User: What surface does this antibody Fv cover on its target, a heavy metal transporter?

Target: MSRTITVEGMSCGGCESTVEDALEGVAGVDSASADRERDAATVEGDADPDALVAAVEDAGYDASA

Starting Fv: VH: QVQLVQSGAEVKKPGSSVKVSCKASGGTLSNLGISWVRQAPGQGLEWMGWIFAHNGKTNYAQKFQGRVIITADESSNTAYMELNSLKSEDTAVYYCAKGQWYYTGVYLYFGIKGLAIWGQGTMVTVSS VL: DIVLTQTPLSLPVSLGDQASISCRSSQSFVAGNGVTFLHWYLQKPGQSPKLLIYKVSNRFSGVPDRFSGSGSGTDFTLKISRVEAEDLGVYFCSQTVFGFIYTFGAGTKLELK

Model: It covers a largely helical face, where acidic D21, E24 and D58 lie among small residues such as T18, G25, A59 and G60. All structures and binding outcomes here are computed, not measured. HC and LC mark the binder's heavy and light chains, and every chain is numbered sequentially.

User: In CDR-H1, HC S30 grazes target A27; in CDR-H2, HC F52 rests on D21, E24 and G25. Evaluate the effect of HC S30Y plus F52H on affinity.

Model: Predicted affinity decreases. The variant has no reliable pose, so its contacts are unknown and neither swap can be singled out. The starting design remains the incumbent, the best so far.

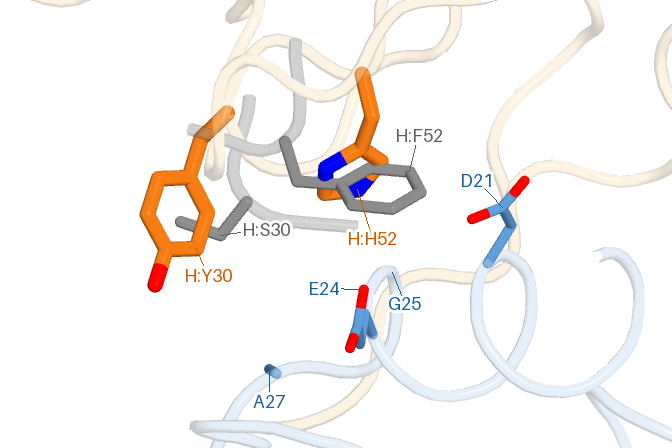
HC F52H and S30Y, with old side chains gray, new ones orange, and target D21, E24, G25 and A27 blue. These views use one predicted model apiece and draw its polar contacts as dashes; only those that persist from model to model count as bonds in the text.

User: HC L32, in CDR-H1, makes a backbone-to-backbone hydrogen bond with target G25. Does the HC L32F variant hold on more tightly?

Model: Seemingly not; its modelled grip loosens greatly. No dependable pose emerges, though the bulkier ring might disturb the loop.

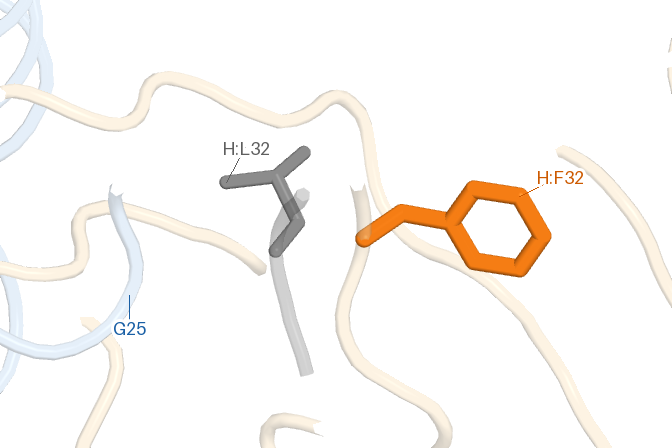
HC L32F laid onto the earlier pose, beside target G25.

User: In CDR-L3, the backbone of LC G99 hydrogen-bonds to target T18. Can I order LC G99N without worrying about losing binding?

Model: Yes, binding is predicted to improve greatly. Asparagine keeps that bond, sits against target S17, and adds hydrogen bonds to D21 and to both the side chain and backbone of S17. This network probably outweighs the bonds lost elsewhere, to target G25, V29 and G60. The variant becomes the incumbent.

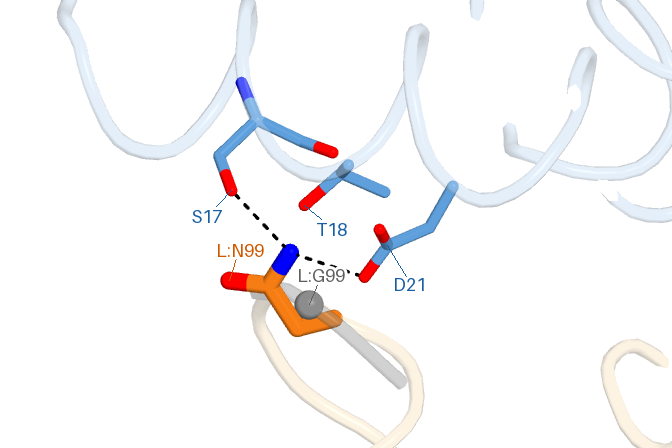
LC G99N with target S17, T18 and D21.

User: In CDR-H3, HC W101 lies against target A54 and D58, HC L108 grazes A51, HC I112 contacts D58 and A59, and HC K113 brushes D58. Are HC W101E, L108F, I112S and K113L together expected to increase affinity?

Model: Yes, an increase is expected. HC F108 meets target D58 and HC S112 hydrogen-bonds to it through the backbone, while HC E101 and L113 make no lasting contact. Contacts with target A27 and D50 drop out elsewhere. Closer engagement of D58 may explain the gain, but no swap is isolated. All four carry forward.

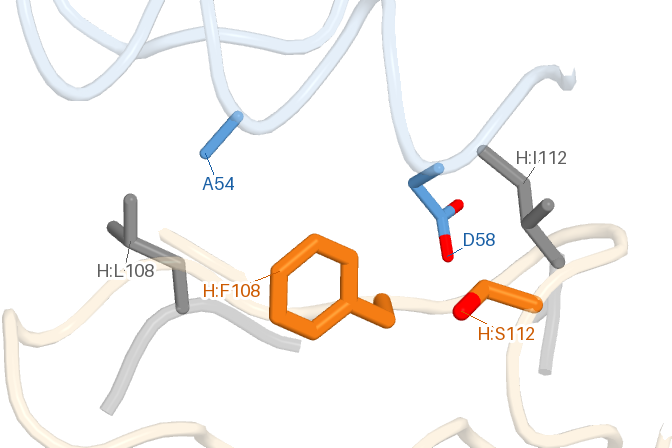
HC I112S and L108F near target A54 and D58, with the old binder laid onto the new pose.

User: HC T104 and A116, in CDR-H3, have no steady target partner; HC S112 bonds to target D58, and LC N99 to S17, T18 and D21. Evaluate HC T104G, S112L and A116G with LC N99G.

Model: Predicted affinity decreases sharply. HC L112 rests on target A59 without the D58 bonds, LC G99 only skims T18 and D21, and neither new HC glycine engages. Losing the two sets of hydrogen bonds is the likely cause.

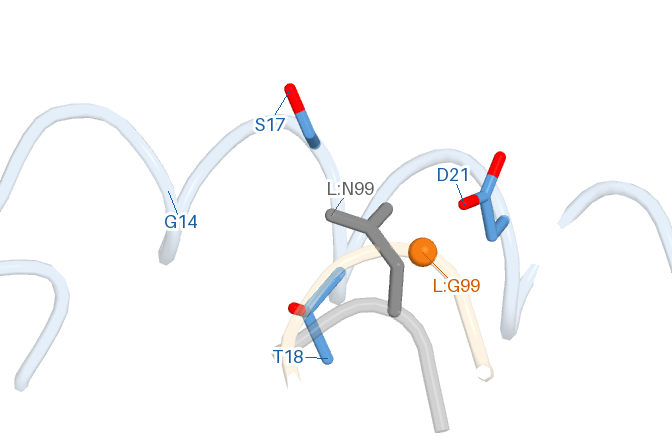
LC N99G with target G14, S17, T18 and D21.

User: LC G32, in CDR-L1, pairs backbones with target G60, and HC L113 has no stable contact. Does the variant with HC L113R and LC G32P hold on more tightly?

Model: Seemingly not; its computed grip loosens. HC R113 finds no partner. LC P32 touches target G9 and Y61 but loses the G60 bond. Proline's rigidity and missing amide hydrogen could be responsible, although both swaps come together.

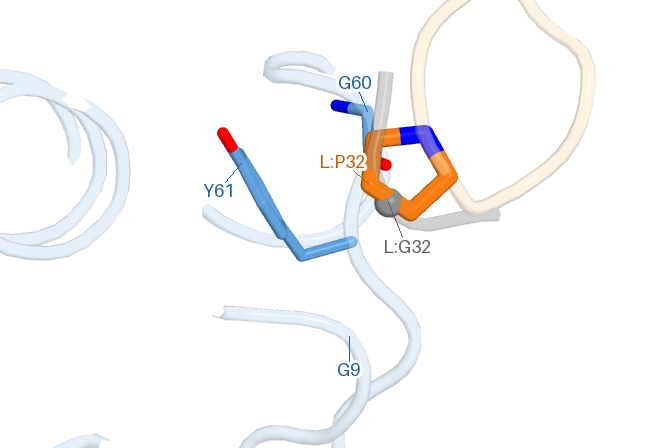
LC G32P with target G9, G60 and Y61.

User: HC S112 bonds to target D58, and LC F100, in CDR-L3, covers T18, D21, A22 and A59. Can I order HC S112I with LC F100P without losing binding?

Model: No, binding is predicted to drop steeply. The pose is too uncertain to read, but removing a small polar residue and a broad aromatic contact plausibly weakens two footholds.

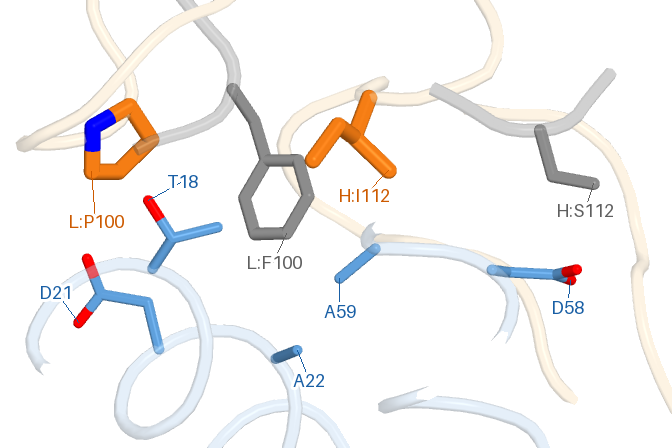
LC F100P and HC S112I with target T18, D21, A22, D58 and A59.

User: In CDR-H3, the HC F110 backbone bonds to target D58; in CDR-L1, LC F37 lies on A59 and G60. Is HC F110L with LC F37W expected to increase affinity?

Model: No; a decrease is expected. HC L110 only brushes target D58, while LC W37 reaches the same partners as before. Either the lost bond or the larger ring could account for it.

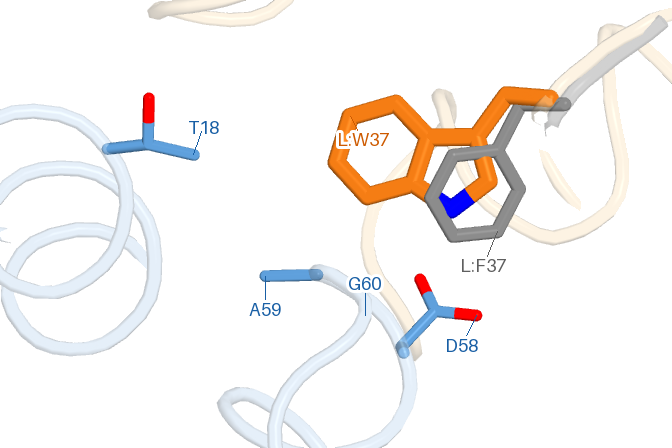
LC F37W with target T18, D58, A59 and G60.

User: The incumbent keeps that bond from HC F110, while LC Y102, in CDR-L3, has no steady target contact. Evaluate HC F110Y with LC Y102R.

Model: Predicted affinity increases, and both swaps join the incumbent. HC Y110 keeps the backbone bond to target D58 and LC R102 gains no partner, so the contacts do not explain it. Added positive charge may suit this acidic target.

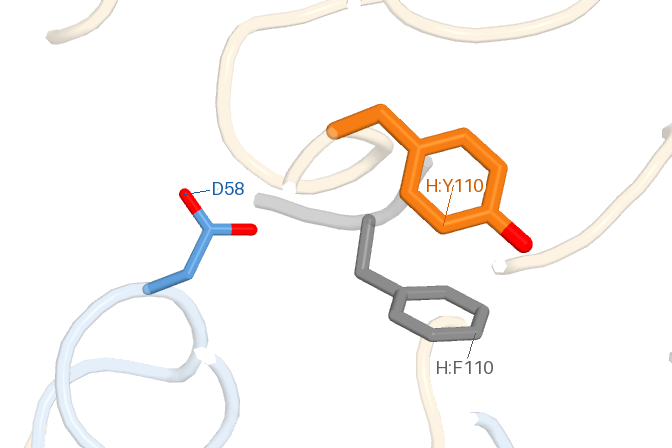
HC F110Y beside target D58, with the old binder laid onto the new pose.

User: LC N99 bonds to target S17, T18 and D21. Does a variant with LC N99G alone hold on more tightly?

Model: Seemingly not; its predicted grip is far looser. Glycine retains only the backbone bond to target T18, and HC S112 loses its packing against D58. This isolated reversal points to the asparagine side chain as a major contributor.

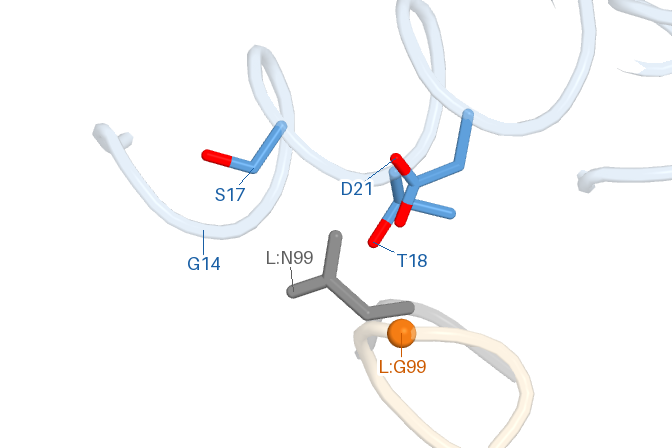
LC N99G beside target G14, S17, T18 and D21.

User: HC K57, in CDR-H2, forms salt bridges with target D21 and E24. Can I order HC K57Y without risking binding?

Model: No, a large drop is predicted. Tyrosine touches and hydrogen-bonds to target D21, but a neutral hydroxyl apparently cannot replace a positive charge shared between two carboxylates.

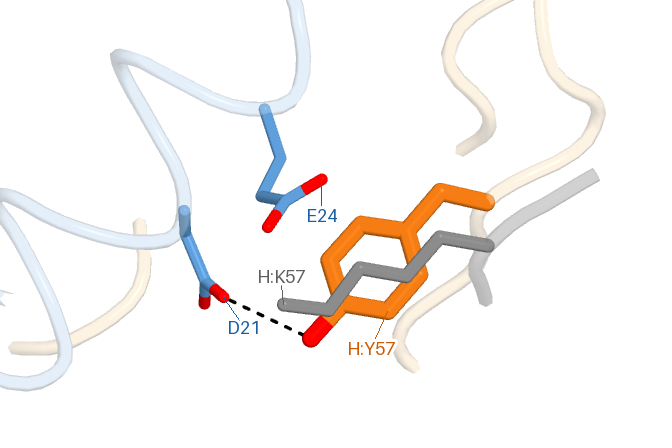
HC K57Y with target D21 and E24.

User: LC G32 has its backbone bond to target G60. Is LC G32W expected to increase affinity?

Model: No; a decrease is expected. Tryptophan reaches target G9, Y61 and D62 but, like proline, gives up the G60 bond. Glycine probably allows a close backbone approach that is worth more than the added packing.

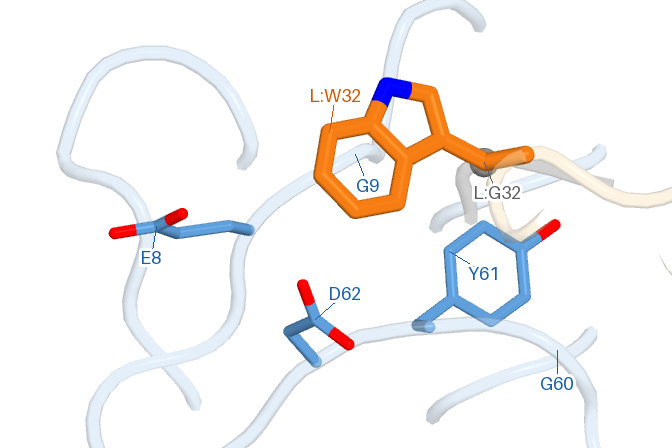
LC G32W with target E8, G9, G60, Y61 and D62.

User: LC N99 links target S17, T18 and D21. Evaluate the effect of LC N99S.

Model: Computed affinity decreases, though less than with glycine. Serine keeps bonds to target T18 and D21 but loses S17, suggesting that it is too short to span the whole network.

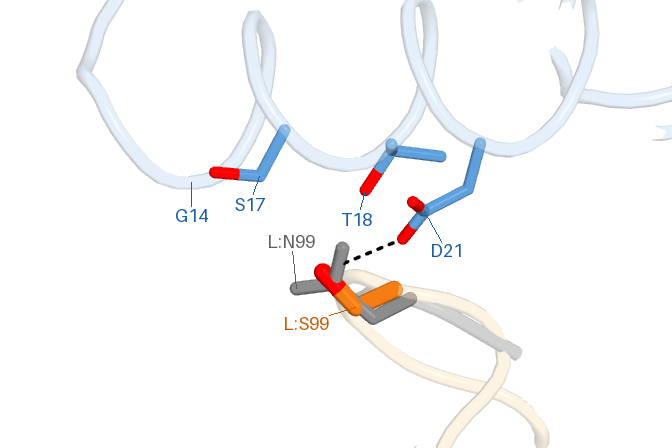
LC N99S with target G14, S17, T18 and D21.

User: HC L113 has no lasting target contact. Does the HC L113A variant hold on more tightly?

Model: Seemingly not; its modelled grip stays similar. Alanine just grazes target D58, so this side chain probably contributes little. The incumbent keeps leucine.

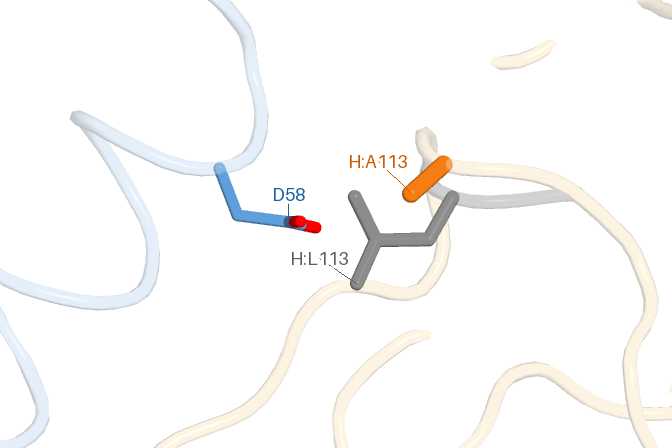
HC L113A beside target D58.

User: In CDR-H3, HC Y109 leans on target D58 and HC L113 lacks a partner. LC N99 bonds to target S17, T18 and D21, and LC F100 covers T18, D21, A22 and A59. Can I order HC Y109S and L113H with LC N99G and F100S without losing binding?

Model: No, predicted binding falls sharply. HC S109 and LC G99 merely skim the target, and LC S100 disengages. HC H113 gains a hydrogen bond to target D58, but this and a few new contacts elsewhere apparently cannot compensate. LC N99G is very costly alone, so the other swaps' shares are unclear.

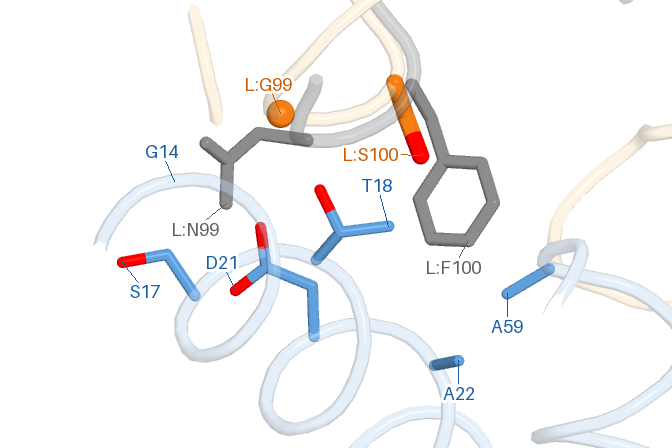
LC N99G and F100S with target G14, S17, T18, D21, A22 and A59.

User: Which design is best overall, and what does this target want?

Model: The incumbent, carrying HC W101E, L108F, F110Y, I112S and K113L with LC G99N and Y102R, is predicted to bind far better than the start, and its interface is modelled with confidence.

Final Fv: VH: QVQLVQSGAEVKKPGSSVKVSCKASGGTLSNLGISWVRQAPGQGLEWMGWIFAHNGKTNYAQKFQGRVIITADESSNTAYMELNSLKSEDTAVYYCAKGQEYYTGVYFYYGSLGLAIWGQGTMVTVSS VL: DIVLTQTPLSLPVSLGDQASISCRSSQSFVAGNGVTFLHWYLQKPGQSPKLLIYKVSNRFSGVPDRFSGSGSGTDFTLKISRVEAEDLGVYFCSQTVFNFIRTFGAGTKLELK

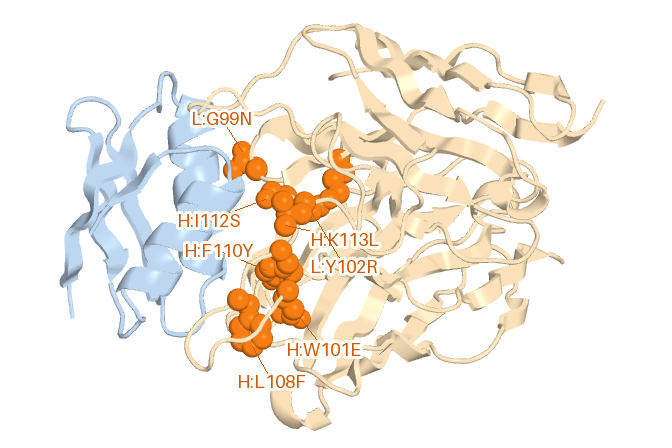
The final complex, with the target pale blue, the binder pale orange and side chains that differ from the start as orange spheres.

The predictions most clearly favor asparagine at LC 99 to bridge target S17 and D21, a positive lysine at HC 57 for D21 and E24, and glycine at LC 32 against G60. Less directly, from combined swaps, they favor a small polar serine at HC 112 and an aromatic residue at HC 110 beside target D58, with phenylalanines at HC 52 and LC 100 over the helix bearing D21.

They argue against shortening LC N99, trading the HC K57 charge for a ring, or adding bulk at position 32 of either chain. On this surface, extra packing is not expected to repay the loss of a well-placed hydrogen bond or salt bridge.